Editing an antibody against a cyanobacterial DUF2949 protein

The surface this antibody covers on its target, a DUF2949 domain-containing protein from Cyanophyceae, is mostly helical. It combines a patch of aromatic and aliphatic side chains with several acidic residues and a short loop of accessible backbone.

Target sequence: MPSQRQKQLIEFLQTELAVSSEAIAMGLRKAGQTTNLLPMALWQYGLVSTEQLSQIFDWLEEFGPAAP

Starting antibody Fv: VH: QVQLVESGGGVVQPGRSLRLSCAASGFTFSSYIMHWVRQAPGKGLEWVAVISKKGSVQYYADSVKGRFTISRDNSKNTLYLQMNSLRAEDTAVYYCARAETRRRGSSQGFDIWGQGTMVTVSS VL: DIQMTQSPSTLSASVGDRVTITCRASQSIYKGLAWYQQKPGKAPKLLIYKASNLQSGVPLRFSGSGSGTEFTLTISSLQPDDFATYYCQQYLSMLTFGQGTKVEIK

A model of the two together, with the target as the first chain:
Amino acid sequence: MPSQRQKQLIEFLQTELAVSSEAIAMGLRKAGQTTNLLPMALWQYGLVSTEQLSQIFDWLEEFGPAAP
Amino acid sequence: QVQLVESGGGVVQPGRSLRLSCAASGFTFSSYIMHWVRQAPGKGLEWVAVISKKGSVQYYADSVKGRFTISRDNSKNTLYLQMNSLRAEDTAVYYCARAETRRRGSSQGFDIWGQGTMVTVSS
Amino acid sequence: DIQMTQSPSTLSASVGDRVTITCRASQSIYKGLAWYQQKPGKAPKLLIYKASNLQSGVPLRFSGSGSGTEFTLTISSLQPDDFATYYCQQYLSMLTFGQGTKVEIK
């Protein structure tokens, strides 16, 4: 089951980056339930670009878990 | 003026560790995602790792995953690579590289490279 | 992963020759491709980004073309400073490099 944070990341991917549901489903199959692995899986399989990955990084750092 | 300088390379036995540093100057280091790229002697270039602007997100090539850790200290304008459980196949020149990520819709590849630091892993 | 294949692996040429190096991607990378020059003992130097854009400070004899899966780097009139190894790199996904093309003196 995806975590609340993974659900929020998926929403960002779909609404802000226009990543298709099919691409997200493939990324999730490769990444499993680890939140930080979804962007890597999407990037590794060409489902998001390096430019989109930079935007995902910005999202993760702004709305991700609070840093210590 | 814009410069990256790697250090910390050397000759080590397999299974040992090394920590590489990359000192940045002449640009706003904290505004860029950073990468490590390596090149085995006589071979081509291999991407190793990437780190986000604030350092909280890192991704690795499969060949180093679980053994290498990329990190950064933005207050010191320094990028790091901690290399544990080194293997002979990790023998390479290690470069730090800056990727242009500041302009929406634009990517310029690696526009700034350091001169590299040599890591030799041999019995 | 998107694999990048360069041809030729080695190219012998004379000063003044027109040199063309080809890079082929295993799937479409649109224009997400860079070309680098590397001399022995030195770091790679960016020549071309977005397939055809010349990096600042790079001589005009260098040009890039292509999109999708096939790309070329052209040196219109080879100079002594141009004997080096050239790499293509895709940056659409997972930052992969071609295996390199060595340009040697004939």

Antibody residues are marked HC (heavy chain) or LC (light chain), and unmarked residues belong to the target. Numbering runs sequentially along each chain. All structures and binding effects here are computed estimates that only experiments could confirm. Each mutant is made from and compared with the baseline, the best design so far, beginning with the starting antibody.

Mutant 1. According to the prediction, HC K54R/G55N binds the target worse than the baseline. Both original CDR-H2 residues hydrogen-bond to target Glu61 through their backbones, and the lysine also rests against it. The mutant cannot be placed reliably on the target, so its contacts are unknown, although the edits may disturb this turn.

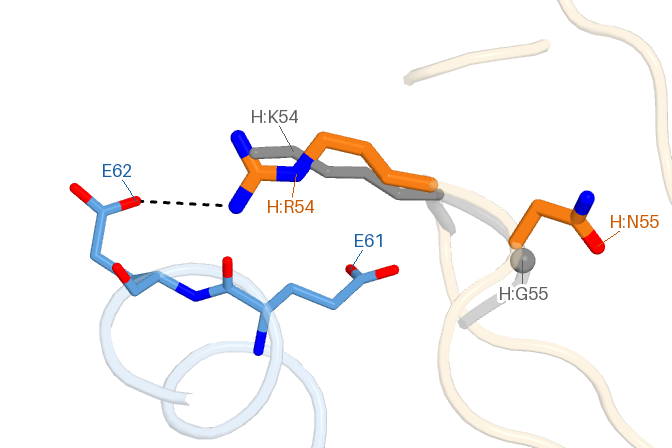
HC K54R/G55N near target Glu61 and Glu62, with old side chains gray, new ones orange and target residues blue. These views use one predicted model apiece and draw its polar contacts as dashes; some don't hold up in repeat predictions, and the text doesn't count them.

Mutant 2. The HC V57M/LC L95V pair is predicted to leave affinity about unchanged. In CDR-H2, methionine keeps valine's contacts with target Phe57 and Leu60 and also reaches Glu61. In CDR-L3, LC Leu95 lies against Trp43 and Thr50, whereas the shorter valine only grazes Trp43. A gain and a loss may cancel, and neither edit is kept.

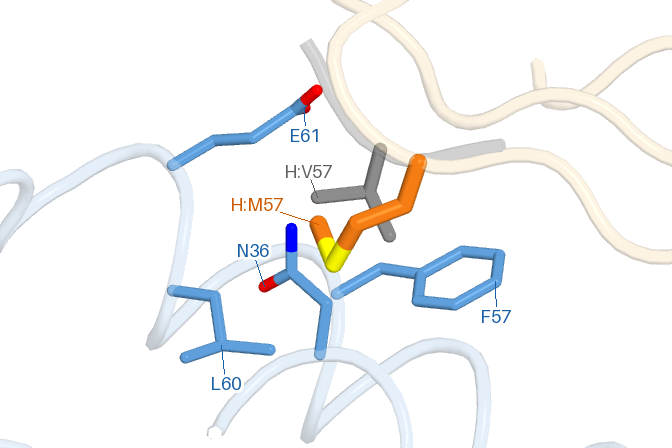
HC V57M with target Asn36, Phe57, Leu60 and Glu61.

Mutant 3. In the modelled complex, HC G55R/LC L92F binds about as favorably as the baseline, which stands. HC Arg55 preserves the backbone bond to Glu61, so that bond does not require glycine. LC Phe92 keeps leucine's contact with Ser49 and adds Gly46, but retains only part of its hydrogen bonding to Thr50.

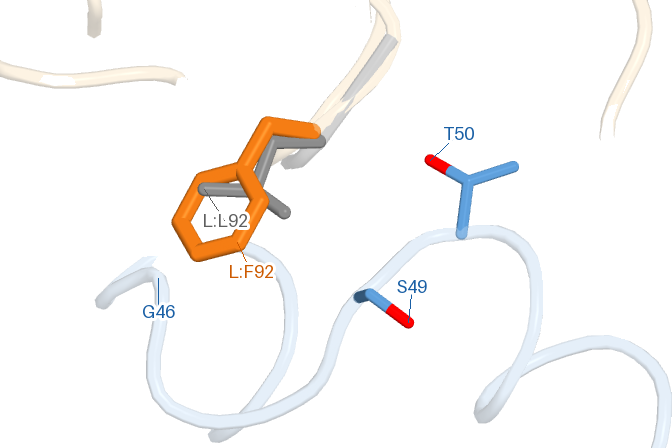
LC L92F beside target Gly46, Ser49 and Thr50.

Mutant 4. HC V57F/G105K is predicted to bind much like the baseline and is set aside. The new ring adds Glu61 to valine's contacts with target Phe57 and Leu60. In CDR-H3, lysine gives up glycine's backbone bond to Glu51 and finds no lasting partner, perhaps offsetting the extra packing.

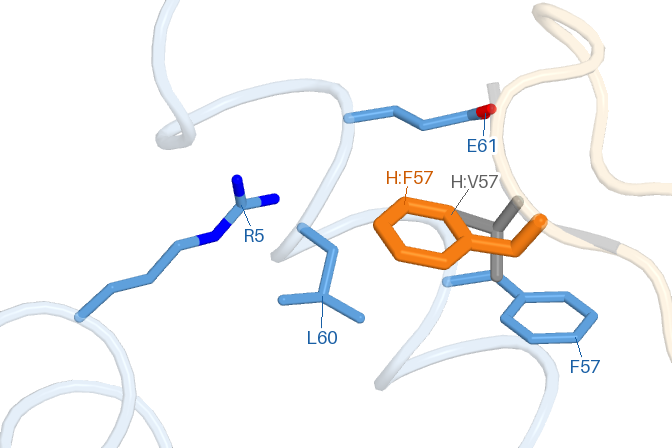
HC V57F with target Arg5, Phe57, Leu60 and Glu61.

Mutant 5. The HC S52N/LC Y91W edits sharply reduce predicted affinity. In the baseline, the small HC Ser52 of CDR-H2 sits against Phe57 and hydrogen-bonds to Glu61, while LC Tyr91 of CDR-L3 bonds to Thr50 through its backbone. Both replacements are larger and could crowd the interface, but no dependable bound structure emerges to show this.

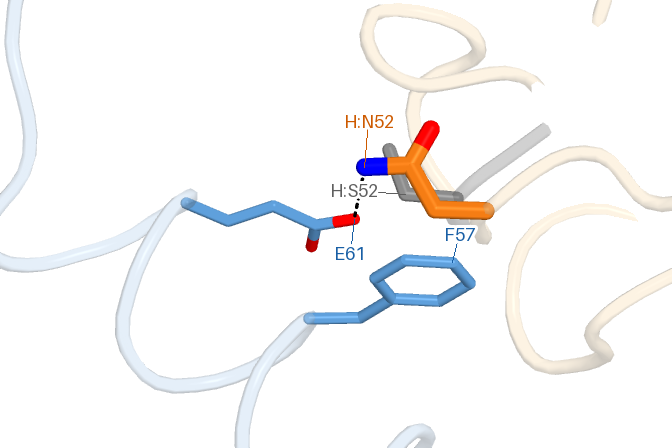
HC S52N beside target Phe57 and Glu61.

Mutant 6. HC Y59N/LC Y91D is predicted to bind less favorably than the baseline. HC Tyr59 of CDR-H2 covers Pro39, Met40, Leu53 and Phe57 and hydrogen-bonds to the backbone of Asn36 and Met40. Asparagine is probably too short to do the same, while aspartate brings negative charge toward an acidic surface. With the mutant's placement uncertain, both explanations remain inferences.

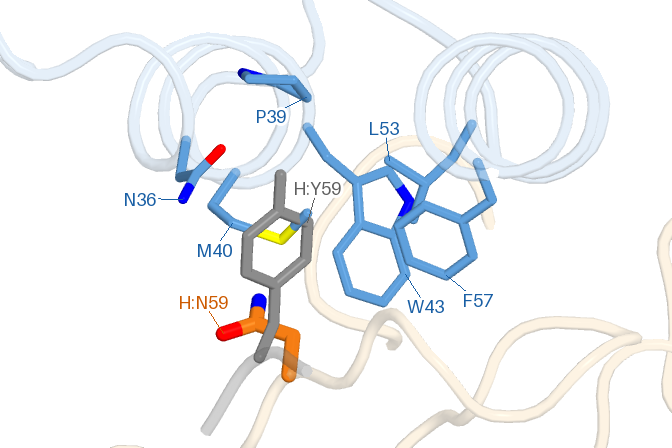
HC Y59N with target Asn36, Pro39, Met40, Trp43, Leu53 and Phe57.

Mutant 7. According to the prediction, HC S52N/LC Y91F binds far worse than the baseline, again without a trustworthy bound structure. This time LC Tyr91 loses only its hydroxyl, which its backbone bond to Thr50 does not use. Suspicion therefore falls on the edit shared with mutant 5, at the serine facing Phe57 and Glu61, though it is not tested alone.

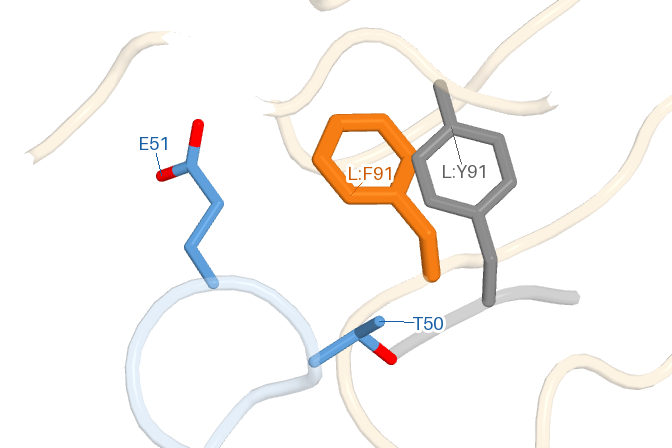
LC Y91F near target Thr50 and Glu51.

Mutant 8. The HC V57Y/LC L92Q edits greatly enhance predicted affinity, and both enter the new baseline. Tyrosine keeps valine's contacts with target Phe57 and Leu60, extends to Asn36 and Glu61, and hydrogen-bonds to Arg5. Its wider reach plausibly covers more of this border between nonpolar and polar surface. LC Gln92 loses leucine's bonds to Thr50 and only brushes Val48, Ser49 and Thr50, but neighboring LC Ser93 gains backbone bonds to Trp43 and Thr50. Neither edit can be given sole credit.

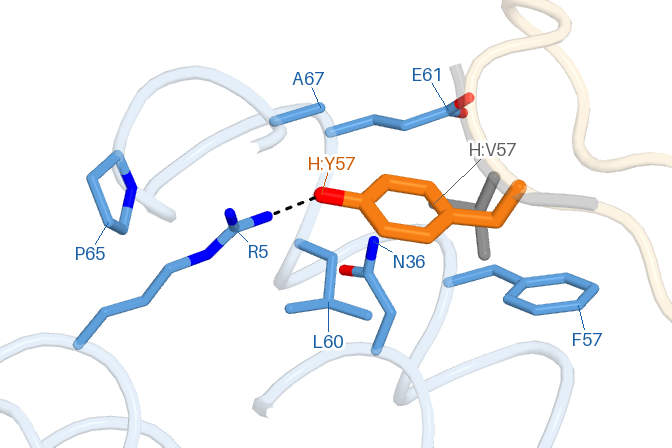
HC V57Y among target residues including Arg5, Asn36, Phe57, Leu60 and Glu61.

Mutant 9. In the modelled complex, HC S52L/G105A binds far less favorably than the new baseline. Leucine touches Phe57 and Glu61 but has no hydroxyl to replace serine's hydrogen bond, and alanine loses glycine's bond to Glu51. HC Trp47, HC Tyr57 and HC Tyr59 also shed contacts, suggesting a shifted fit that a new salt bridge from LC Lys50 to Glu51 cannot make up for.

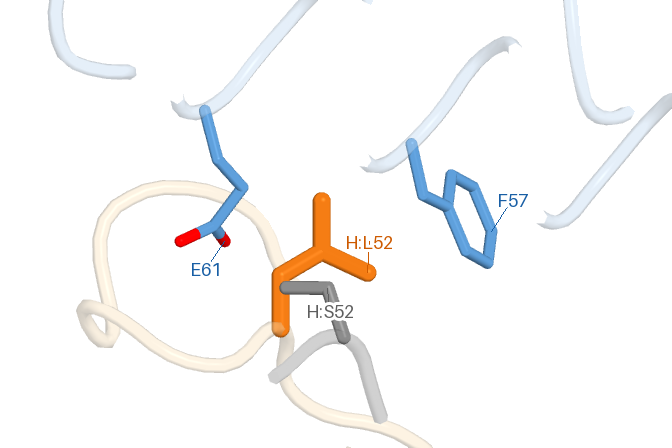
HC S52L beside target Phe57 and Glu61.

Mutant 10. HC S56E/S106L is predicted to bind about as well as the baseline and is not kept. HC Glu56 retains serine's packing and backbone bond with Glu61, which may explain why the nearby like charges are tolerated. At HC position 106, in CDR-H3, neither residue engages the target consistently.

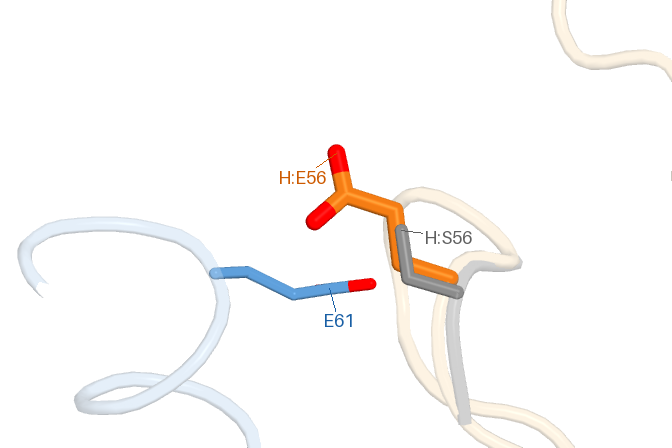
HC S56E next to target Glu61.

Mutant 11. The HC G55Y/Y57N edits reduce predicted affinity. HC Tyr55 maintains glycine's backbone bond to Glu61 and adds contact with Ala67. HC Asn57 still meets target Phe57 and Leu60 but loses tyrosine's reach to Arg5, Asn36 and Glu61, making it the likelier cause.

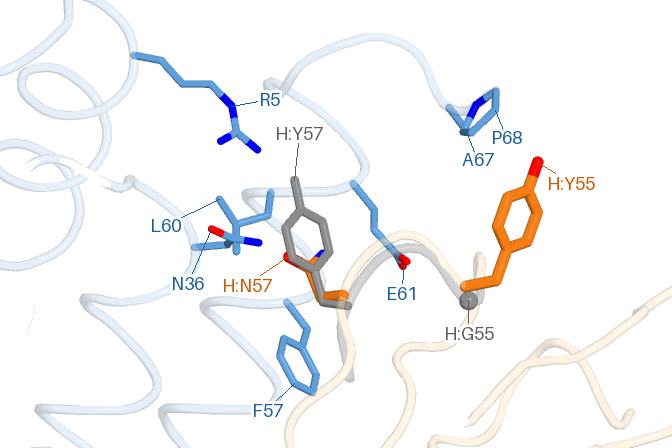
HC G55Y/Y57N with target residues including Arg5, Asn36, Phe57, Leu60, Glu61 and Ala67.

Mutant 12. In the computed complex, HC I33W/G105T binds much less favorably than the baseline and has no well-defined position on the target. HC Ile33 of CDR-H1 only skims Ser54 and Phe57, but light contact need not mean room for tryptophan. Threonine may also cost glycine's bond to Glu51, although mutant 4 absorbs that loss.

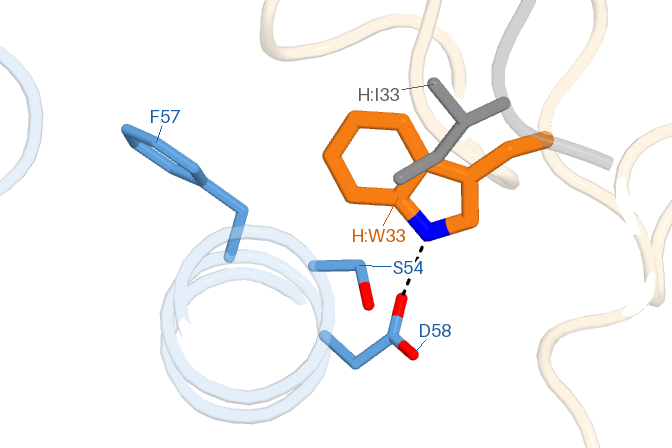
HC I33W near target Ser54, Phe57 and Asp58.

Mutant 13. According to the prediction, HC R104P/LC L95P binds much as the baseline does, and it is set aside. HC Arg104 only grazes Glu51 and Gln55, so it seems to have little to lose, and proline still brushes Glu51. LC Pro95 keeps leucine's contact with Trp43. LC Ser93 loses its bonds to the backbone of Trp43, Gln44 and Gly46 while HC Thr101 gains contact with Glu51; why these changes balance is unclear.

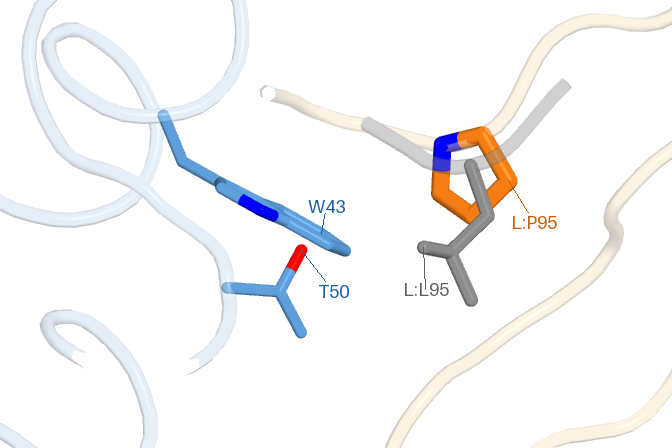
LC L95P with target Trp43 and Thr50.

Mutant 14. The HC Y57L/LC Q92E pair is roughly neutral for predicted affinity, so the baseline stands. Leucine keeps tyrosine's contacts with Asn36, Phe57 and Leu60 but not with Arg5 or Glu61, and HC Ser56 gains a hydrogen bond to Glu61. LC Glu92 touches the target as lightly as glutamine does. The Arg5 bond thus looks dispensable, and reaching Asn36 may matter more.

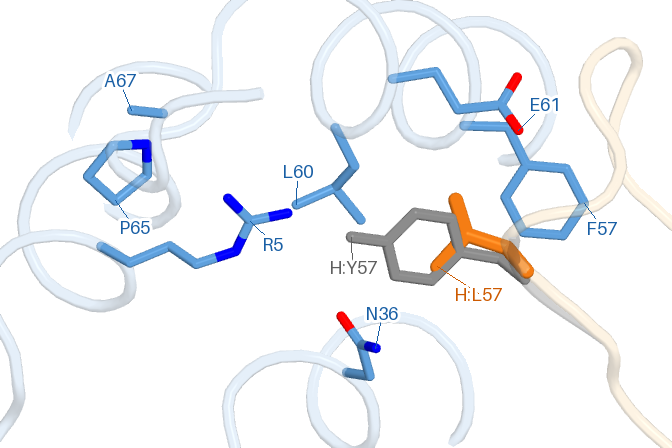
HC Y57L among target residues including Arg5, Asn36, Phe57, Leu60 and Glu61.

Mutant 15. HC S52R/Y59R is computed to bind far less favorably than the baseline. Long, charged side chains replace both the serine bonded to Glu61 and the tyrosine covering Pro39, Met40, Trp43, Leu53 and Phe57. Crowding and buried charge are plausible costs, though the complex is too uncertain to reveal new contacts.

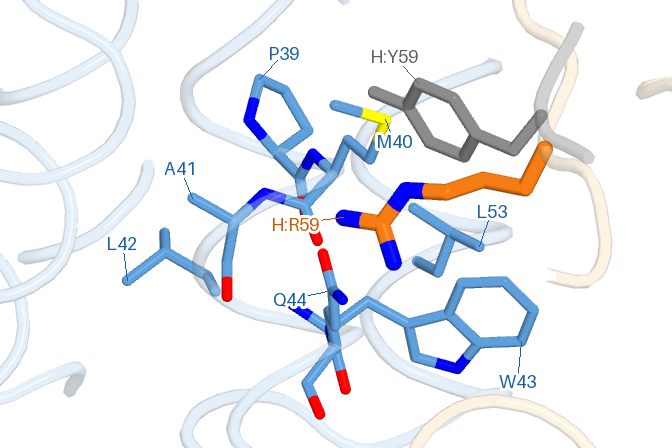
HC Y59R, laid onto the baseline's pose, near target residues including Pro39, Met40, Trp43 and Leu53.

Mutant 16. HC S52V/Y57W is predicted to bind far worse than the baseline, with no reliable bound arrangement. Valine lacks the hydroxyl that bonds to Glu61, and tryptophan may be too broad for tyrosine's place along Asn36, Phe57 and Leu60. The result resembles the other HC Ser52 replacements, so it says little about tryptophan itself.

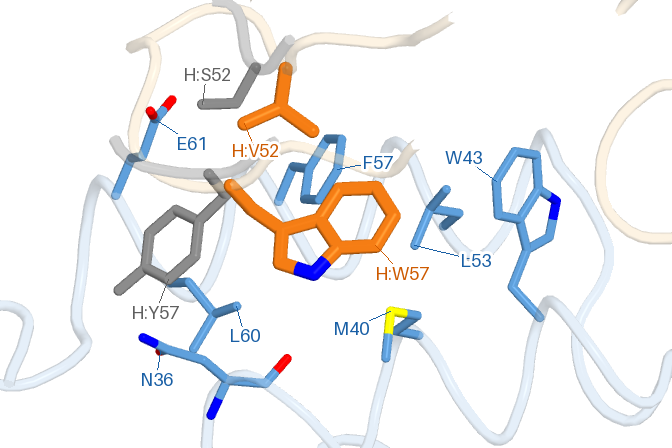
HC S52V/Y57W, laid onto the baseline's pose, with target residues including Asn36, Phe57, Leu60 and Glu61.

Mutant 17. The HC I51Y/LC Q92M edits strongly reduce predicted affinity. HC Ile51 of CDR-H2 hardly reaches Phe57, LC Gln92 is similarly peripheral, and the mutant cannot be placed with confidence, so the contacts do not explain the drop. One possibility is that tyrosine distorts the loop carrying HC Ser52.

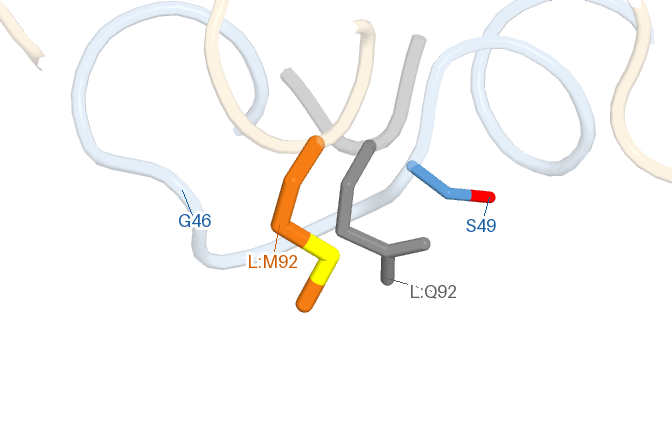
LC Q92M near target Gly46 and Ser49.

Mutant 18. In the modelled complex, HC K53R/LC Y91N binds more favorably than the baseline, and both edits are kept. In CDR-H2, arginine preserves lysine's salt bridge to Asp58. LC Asn91 retains tyrosine's backbone bonds to Thr50, and LC Leu95 gains contact with that residue. Arginine may pair better with the carboxylate, or the smaller asparagine may let CDR-L3 settle closer; the comparison cannot separate the two.

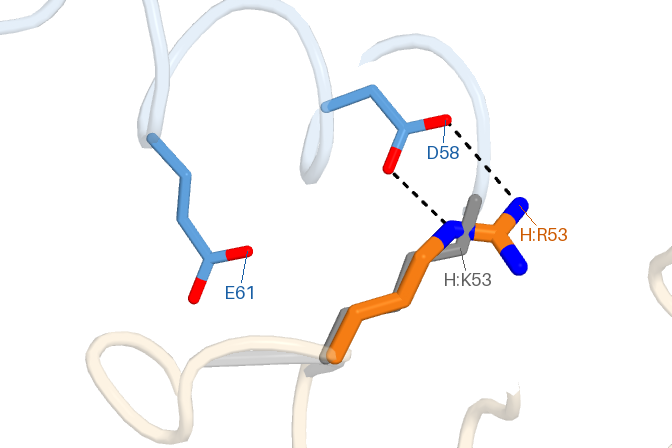
HC K53R with target Asp58 and Glu61.

The best design overall is mutant 18, which carries HC K53R/V57Y and LC Y91N/L92Q and is predicted to bind far better than the starting antibody, through a confidently modelled interface.

Final sequence: VH: QVQLVESGGGVVQPGRSLRLSCAASGFTFSSYIMHWVRQAPGKGLEWVAVISRKGSYQYYADSVKGRFTISRDNSKNTLYLQMNSLRAEDTAVYYCARAETRRRGSSQGFDIWGQGTMVTVSS VL: DIQMTQSPSTLSASVGDRVTITCRASQSIYKGLAWYQQKPGKAPKLLIYKASNLQSGVPLRFSGSGSGTEFTLTISSLQPDDFATYYCQQNQSMLTFGQGTKVEIK

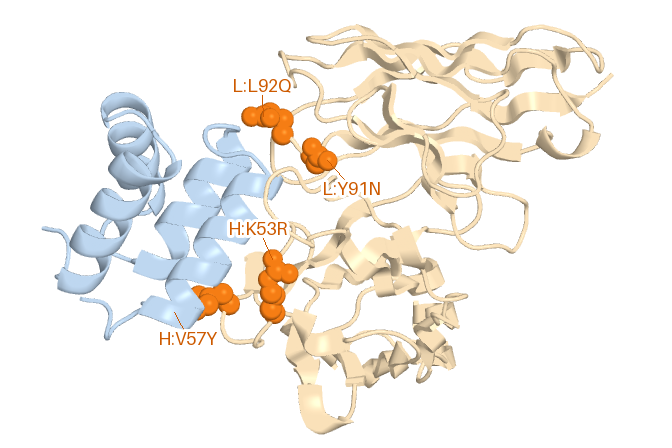
The whole final complex, with the target pale blue, the antibody pale orange and side chains that differ from the start as orange spheres.

The predictions favor a binder that covers the target's nonpolar patch with aromatic and aliphatic side chains. HC Tyr59 spans Pro39, Met40, Leu53 and Phe57, while HC Trp47, HC Val50, LC Met94 and LC Leu95 gather around Trp43. At HC position 57, the best-faring designs have tyrosine or leucine, which reach Asn36 as well as Phe57 and Leu60. The bond to Arg5 is absent from the final model.

Around that patch, the predictions favor well-placed polar groups: a small hydroxyl at HC position 52 and the backbone of HC positions 54 to 56 for Glu61, and a positive side chain at HC position 53 for Asp58. CDR-L3 holds Thr50 largely through its backbone, and the best design has polar amides at LC positions 91 and 92.

The clearest thing to avoid is replacing HC Ser52, since every mutant that does so is predicted to bind far worse. Asparagine or arginine at HC position 59, asparagine at HC position 57, and large rings at HC positions 33 and 51 also accompany predicted losses. Because the edits come in pairs, each of these single-position preferences remains an inference.